# Exploring a minibinder's interface with L-threonylcarbamoyladenylate synthase

The target is L-threonylcarbamoyladenylate synthase from Cytophagales: MNLRFLRDEADAAVDVLLLQQVILYPTDTVWGLGCDAESSKAVDQIYKLKQRPADKACIVLVADEQMFARYAEVVPPNLPELLAAQTRPTTYVVPGSRLLAPNLLAPDGTVGLRVVQQDEFCRLVLRRLGHGLVSTSANRSGEPTPAIFSEVDPKLVREVEYVVNWRQDDETRSQPSRVVRVLADGGLEVLRD

The starting binder has 63 residues: QMELNPEEEKIYFEKLQEEADKLDKEYGGKLTVKQKIEILKKKYPELPDKLFENLATVLMLDN

Co-folded model of the target and the binder:
């Protein structure tokens, strides 16, 4: 692993994100489109690029439990223990806070939050950006989800402000994340295991 | 509506996810989550409403 190259790519991505622009990047699951989760302008651009149906929400990647708590109106009281026991990517469905761009929320005001534990690129970006990072698959509505870079539609690659040059030759395929609903009392309900 | 134990919930939930994927393929990804849920409720009227509520939440976050 070339650690200098990794850092340089994370820095380049952050520069684009700070300009409220969209990146195409390798997430902890599939290739994704990303933007600053606090930018309504950038979220609008993602929806336009994807031609996304109106009642879809976004997942927001966060760096740690502190960033999670900034974006969640309800936080599981044992979140540090849940994260320590976690064996694969888990998305928590919570009511979103006012800090999030309102146009990324589901119609009921909820958002999916995921703490990134293993992906070094996403972790560097999140810590340097200091905001949540939107994650949605890098495909137009009705087209296949791109597990590897070669599956991303070249037209979409040309339309995005920055295509991250990290793991473009990686053909590893990932499982979808777990999805867990956080109830108003802080209890948990597993929706997809 | 059927009463489901946890293992049955998992089996039927996975079936509904497969059916939702088929709807996306059939309709070119143009259906909203609400529309997919309406179609699937008609096809499987015996399944509990809670299962469809959980499916809707998952579908809103995917892709």
């Amino acid at each position: 692993m070339n650690l200098r190259f990794l850092r340089d790519e994370a820095d380049a991505a952050v520069d684009v994100l700070l300009l409220q622009q969209v990146i195409l990047y390798p997430t902890d699951t599939v290739w994704g489109l990303g933007c600053d989760a606090e930018s309504s302008k950038a979220v609008d651009q993602i929806y336009k690029l994807k031609q996304r149906p109106a009642d879809k929400a976004c997942i927001v990647l966060v760096a740690d439990e502190q960033m999670f708590a900034r974006y969640a109106e309800v936080v599981p009281p044992n979140l540090p223990e849940l994260l320590a026991a976690q064996t694969r990517p888990t998305t928590y469905v919570v009511p979103g806070s006012r800090l999030l761009a309102p146009n990324l929320l589901a119609p009921d005001g909820t958002v999916g939050l995921r703490v990134v534990q293993q992906d070094e690129f996403c972790r560097l970006v999140l810590r340097r950006l200091g905001h949540g990072l939107v994650s949605t698959s890098a495909n137009r509505s009705g087209e296949p989800t791109p597990a590897i870079f070669s599956e991303v539609d070249p037209k979409l690659v040309r339309e995005v402000e920055y295509v991250v040059n990290w793991r473009q030759d990686d053909e590893t395929r990932s499982q979808p994340s777990r999805v867990v609903r956080v109830l108003a009392d802080g209890g948990l309900e597993v929706l997809r295991d | 509506q059927m009463e489901l134990n946890p293992e049955e919930e998992k089996i039927y939930f996975e079936k509904l996810q497969e059916e939702a994927d088929k709807l996306d393929k059939e309709y070119g990804g143009k259906l909203t989550v609400k529309q997919k849920i309406e179609i699937l409720k008609k096809k499987y009227p015996e399944l509990p409403d809670k299962l469809f509520e959980n499916l809707a939440t998952v579908l809103m976050l995917d892709n």

The site includes target strands bearing Val93, Val179, Arg181, Glu189, Leu191 and Arg192, a target loop around Asp55 and Lys56, and target Thr136 and Ser137. The binder meets it mainly through its third helix, its tail and the start of its second helix. Residues belong to the binder unless marked as the target's.

All structures and outcomes here are computed, not measured. Each mutant builds on the running best, initially the starting binder.

## The tail and third helix

May I ask whether Glu3Asn with Asp62Gln is bad news for binding? No, the prediction is good news, and both replacements carry forward. Position 62 gives up a salt bridge to target Arg192 but adds a backbone hydrogen bond with target Arg52, while Asn63 gains backbone bonds with target Lys50, Thr136 and Ser137. Position 3 makes no lasting contact, though neither replacement is tested alone.

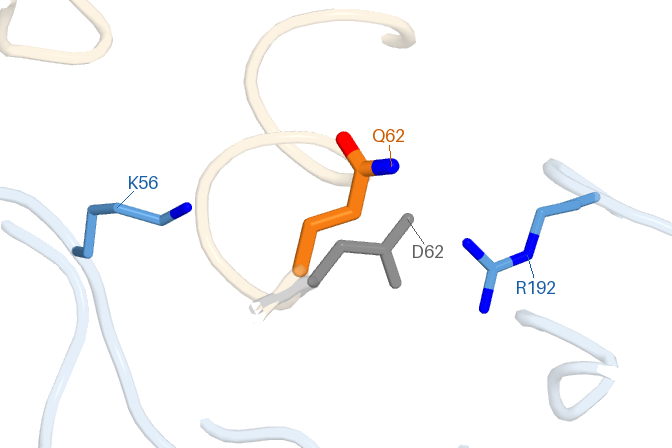
Asp62Gln near target Lys56 and Arg192, with the old side chain gray, the new orange and target residues blue. Only one of the repeated predictions is pictured each time, with dashes for its possible hydrogen bonds; a bond that most other predictions lack is treated as absent in the text.

Does Lys30Phe with Gln62Tyr bring stronger binding than the running best? No, predicted binding weakens. Loop position 30 loses its hydrogen bond to target Gln51, and Tyr62 merely grazes the target where glutamine made backbone bonds. Asn63 also loses bonds; either replacement could be responsible.

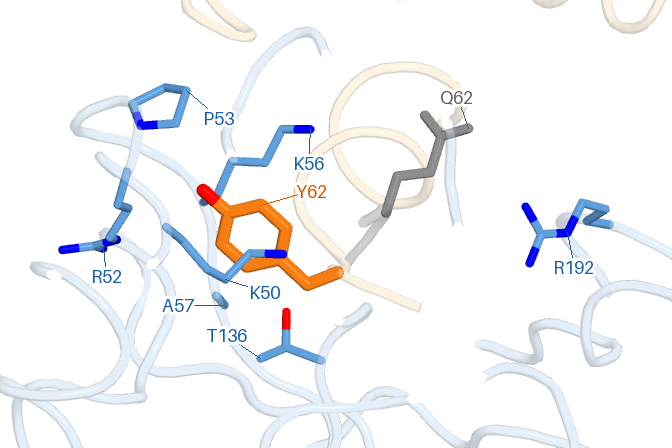
Gln62Tyr among target Arg52, Lys56, Thr136 and Arg192.

Might the Thr57Ile mutant bind more poorly? Yes, much poorer binding is expected. Isoleucine still rests against target Val93 and Leu191 but cannot reproduce threonine's hydrogen bond to target Arg181. That suggests the hydroxyl matters at this third-helix position, although Asn63 loses backbone bonds too.

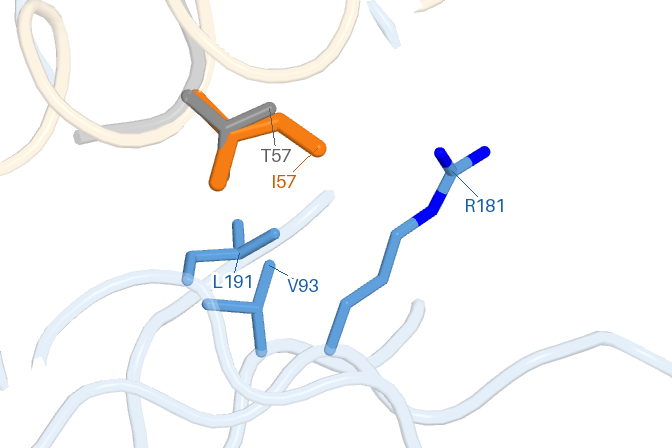
Thr57Ile beside target Val93, Arg181 and Leu191.

What's the binding verdict on Leu31Phe with Asn54Glu? Strongly unfavorable: predicted binding is far weaker. Leu31 originally skims target Pro53, while Asn54 hydrogen-bonds to target Arg181 and touches target Leu191. The mutant cannot be placed reliably, so its contacts offer no explanation.

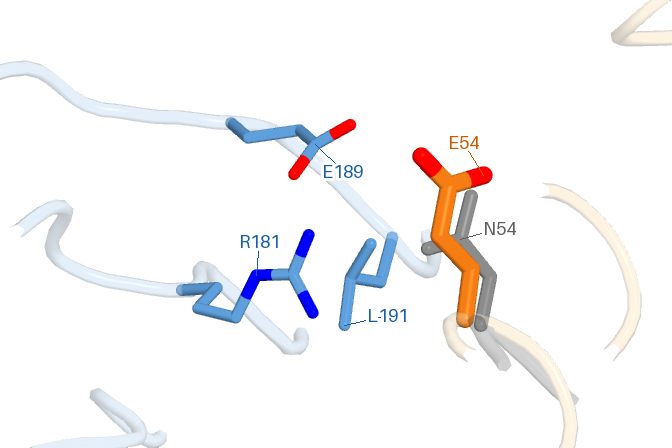
Asn54Glu with target Arg181, Glu189 and Leu191.

## The first and second helices

Is Lys34Arg something I'd regret ordering? Probably; modelled binding gets worse. Both residues make the same backbone hydrogen bond from the second helix to target Asp55. Asn63 loses a backbone bond with target Ser137, but nothing local explains the decline.

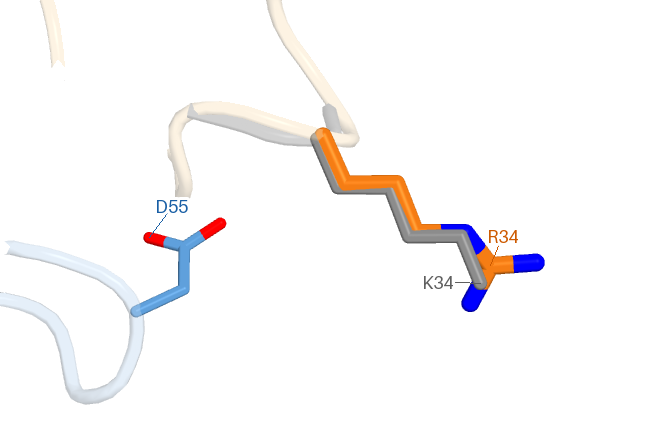
Lys34Arg beside target Asp55.

Could you tell me if Ile11Glu improves on the running best? Yes, predicted binding improves, and the replacement is kept. Neither residue holds a contact with the target, so the interface does not explain this first-helix gain.

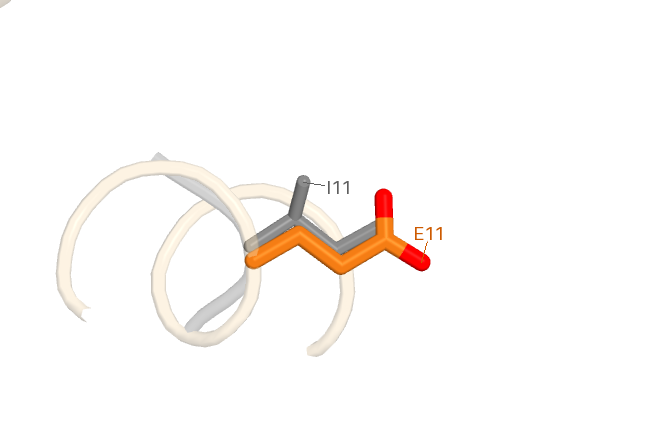
Ile11Glu, with no target residue near enough to draw.

## Along the target's loops and strands

Is Met60Val bad news for binding? No, the prediction is neither good nor bad, and Met60 stays. Valine exchanges contact with target Pro107 for target Lys56, Ala57 and Ala106. The main-chain hydrogen bond to target Ala57 survives, which may explain the tolerance.

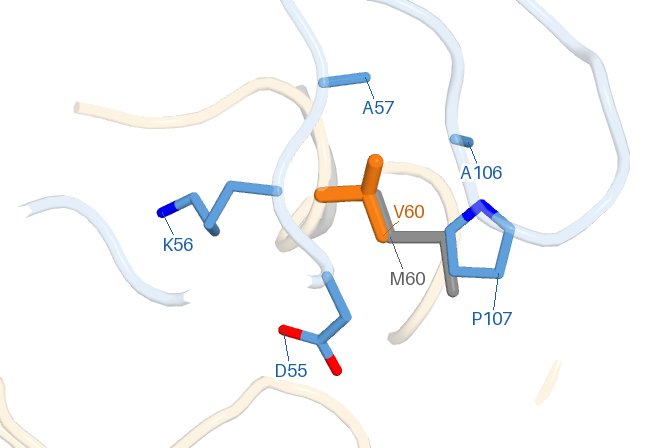
Met60Val among target Lys56, Ala57, Ala106 and Pro107.

Does Asn54Glu alone bring about stronger binding? No, computed binding weakens sharply. Contact with target Leu191 remains, but the hydrogen bond to target Arg181 disappears, and the new carboxylate sits near target Glu189. Repulsion between these acids plausibly adds to the cost, which arises even without Leu31Phe.

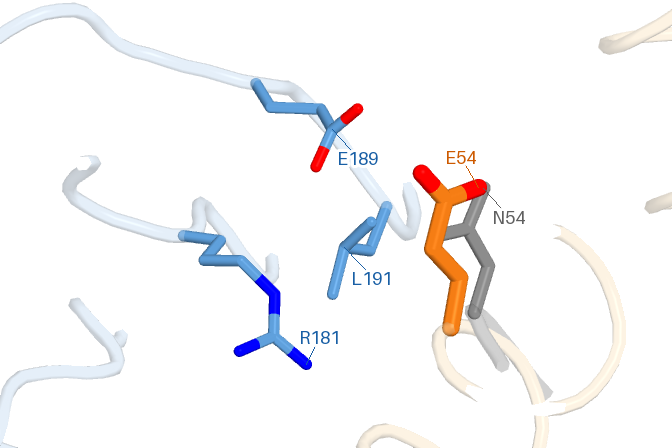
Asn54Glu beside target Arg181, Glu189 and Leu191.

Might Val33Ile with Gln62Ser bind more poorly? Yes, far poorer binding is expected. Ile33 preserves valine's contacts with target Asp55. Ser62, however, loses the backbone bonds with target Arg52 and Lys56, and Met60 leaves target Pro107. This points toward the tail without isolating it.

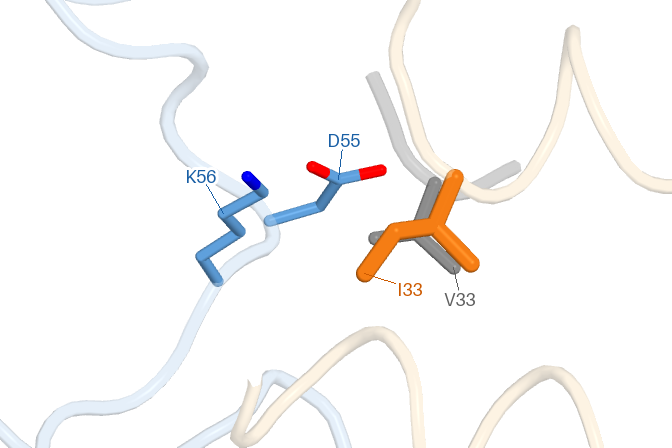
Val33Ile near target Asp55 and Lys56.

What's the verdict on Thr57Ser with Asn63Val? Unfavorable: much weaker predicted binding, with no trustworthy bound arrangement. Serine lacks the methyl group that may help Thr57 fit against target Val93 and Leu191. Valine lacks the amide suited to bonding with target Thr136 and Ser137. Either loss could matter.

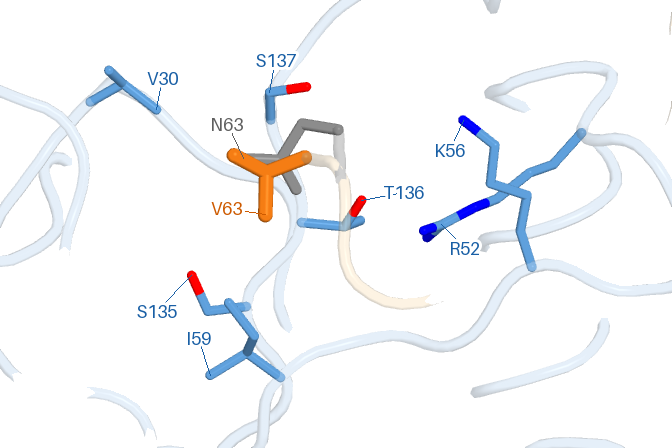
Asn63Val with target Val30, Ile59, Thr136 and Ser137.

Would I regret ordering Thr57Ile with Gln62Asp? Probably; predicted binding gets worse. Asp62 recovers the salt bridge to target Arg192, but positions 57 and 54 both lose their hydrogen bonds to target Arg181, with Asn54 turning to target Glu189. The new pairings apparently fail to compensate.

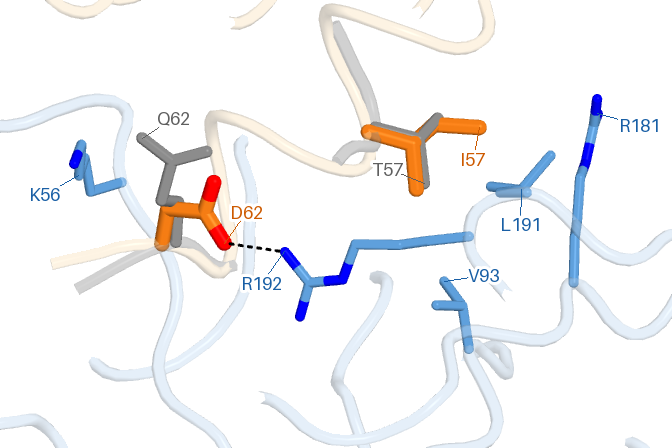
Thr57Ile and Gln62Asp with target Lys56, Val93, Arg181, Leu191 and Arg192.

## The connecting loop, tail and flanking helices

Compared with the running best, does Gly29Gln improve binding? No, modelled binding declines steeply. Glycine only brushes target Pro53, Ser141 and Gly142, whereas glutamine settles against target Gly142. That contact does not explain the loss; perhaps the binder's loop needs a backbone shape that glycine adopts more easily.

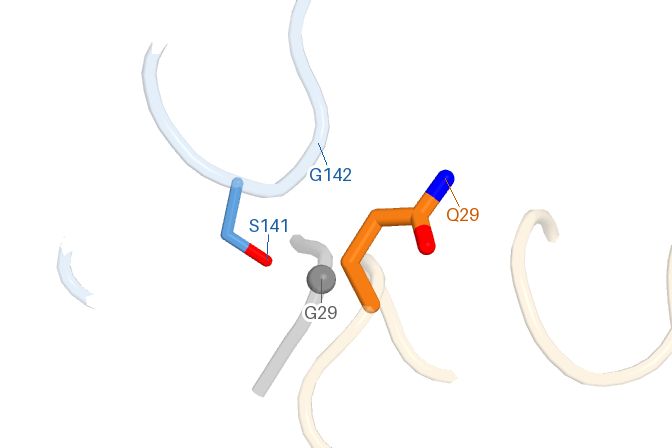
Gly29Gln beside target Ser141 and Gly142.

May I ask whether Tyr27Asn with Asn63Ile is bad news? Yes, very bad news for predicted binding. Ile63 trades hydrogen bonds with target Thr136 and Ser137 for packing that includes target Val30 and Ile59, and Gln62 loses its bond with target Lys56. Hydrophobic contact seems a poor substitute, though position 27, away from the interface, could affect the fold.

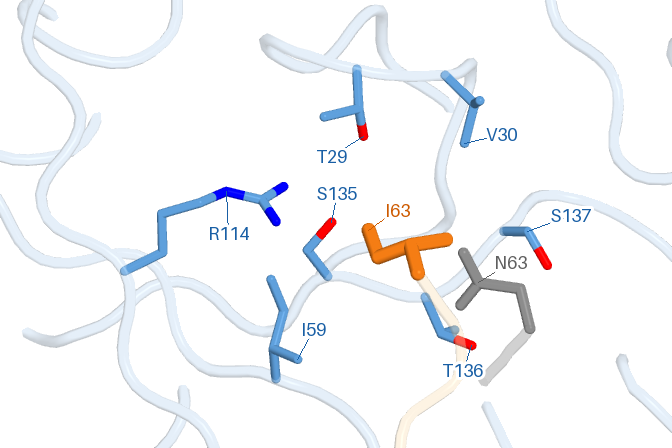
Asn63Ile near target Val30, Ile59, Thr136 and Ser137, with the old binder overlaid on the new pose.

Does Lys50Asp with Gln62Asp strengthen binding? No, it is predicted to weaken. Lys50 forms a salt bridge with target Glu189 despite lying near target Arg181, also positive; Asp50 engages neither. Asp62 meanwhile loses glutamine's backbone bonds, so both replacements may contribute.

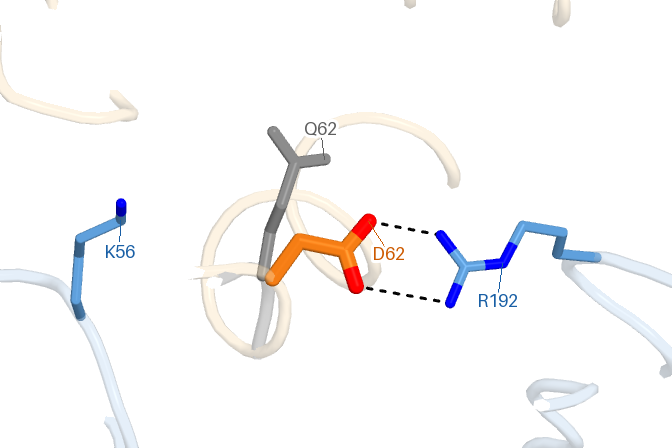
Gln62Asp near target Lys56 and Arg192.

Might Phe13Ile with Asn54Phe bind more poorly? Yes, much poorer binding is expected, and no dependable pose emerges. Phe13 has only glancing contact with target Leu191. A phenyl ring at 54 cannot supply asparagine's hydrogen bond to target Arg181, a loss shared with Asn54Glu, but the two replacements' effects cannot be separated.

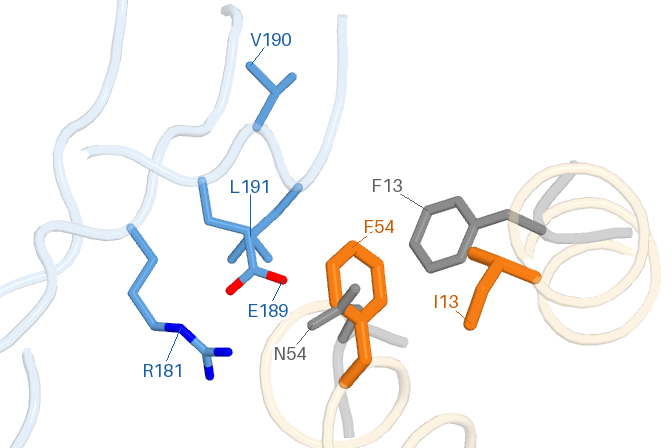
Asn54Phe and Phe13Ile with target Arg181, Glu189 and Leu191.

What's the binding verdict on Asn63Gln? Unfavorable: the prediction is weaker binding. Glutamine stays against target Thr136 and Ser137 but loses the hydrogen bond to the threonine, while Leu61 leaves target Gly112. The amide is retained, so its reach probably matters.

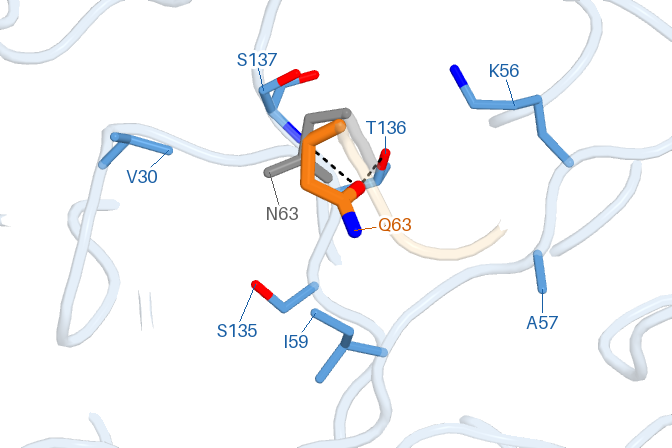
Asn63Gln among target Ile59, Ser135, Thr136 and Ser137.

## Around target Arg192

Is Glu9Arg with Gln17Met something I'd regret ordering? No, it improves predicted binding, and both first-helix replacements are kept. Position 9 has no persistent contact, and position 17 only grazes target Arg192, before and after. Val58 gains contact with that arginine and Leu59 a backbone bond with target Lys56, suggesting an indirect benefit from the pair.

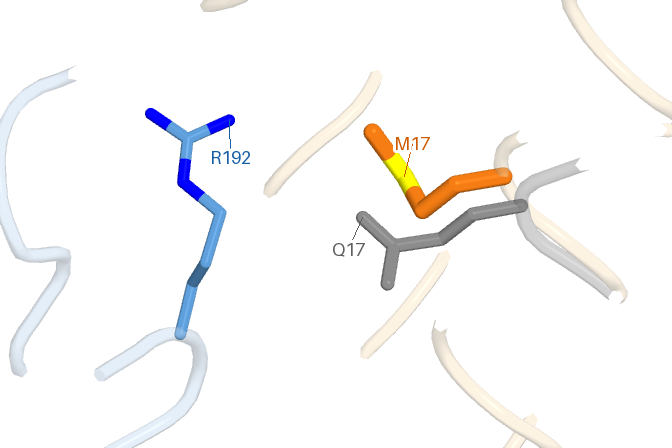
Gln17Met near target Arg192.

Could you tell me if Val58Ala binds better than the running best? No, predicted binding declines. Valine nestles against target Val179, Leu191 and Arg192, while alanine keeps none of these contacts. Its lone methyl group is probably too small to reach this patch.

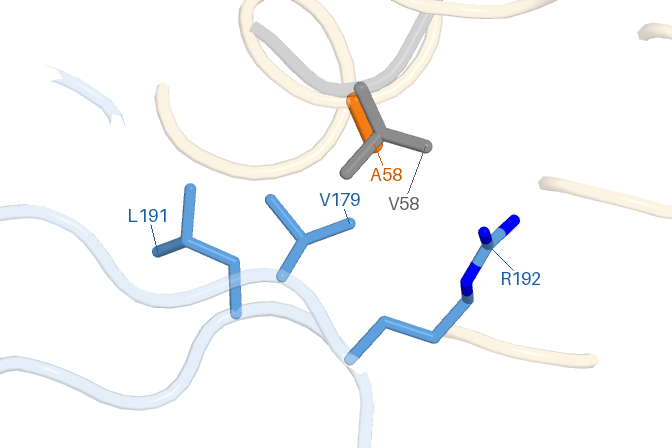
Val58Ala with target Val179, Leu191 and Arg192.

## What the target wants

The overall best carries Glu3Asn, Glu9Arg, Ile11Glu, Gln17Met and Asp62Gln, and is predicted to bind far better than the start: QMNLNPEERKEYFEKLMEEADKLDKEYGGKLTVKQKIEILKKKYPELPDKLFENLATVLMLQN

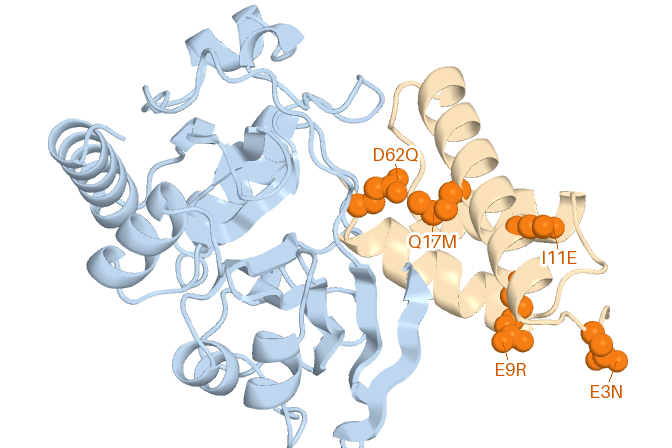
The whole final complex, with the target pale blue, the binder pale orange and side chains differing from the start as orange spheres.

The predictions favor a third helix that combines hydrogen bonding with packing. Compact, polar Asn54 and Thr57 both bond to target Arg181, while Val58 supplies hydrophobic bulk against target Val179 and Leu191. Positive Lys50 complements target Glu189, though it is never tested alone. Position 60 accepts methionine or valine.

In the tail, they favor asparagine's short amide at 63 and, on evidence from paired replacements only, glutamine at 62. Near the target's loops, they favor keeping Gly29 and Lys34, with Thr32 to Lys34 resting against target Asp55.

They disfavor an acid at 54, isoleucine at 57, alanine at 58 and a longer amide at 63, and less certainly an aromatic at 54 or a hydrophobic side chain at 63. The first helix offers room for predicted gains despite hardly touching the target.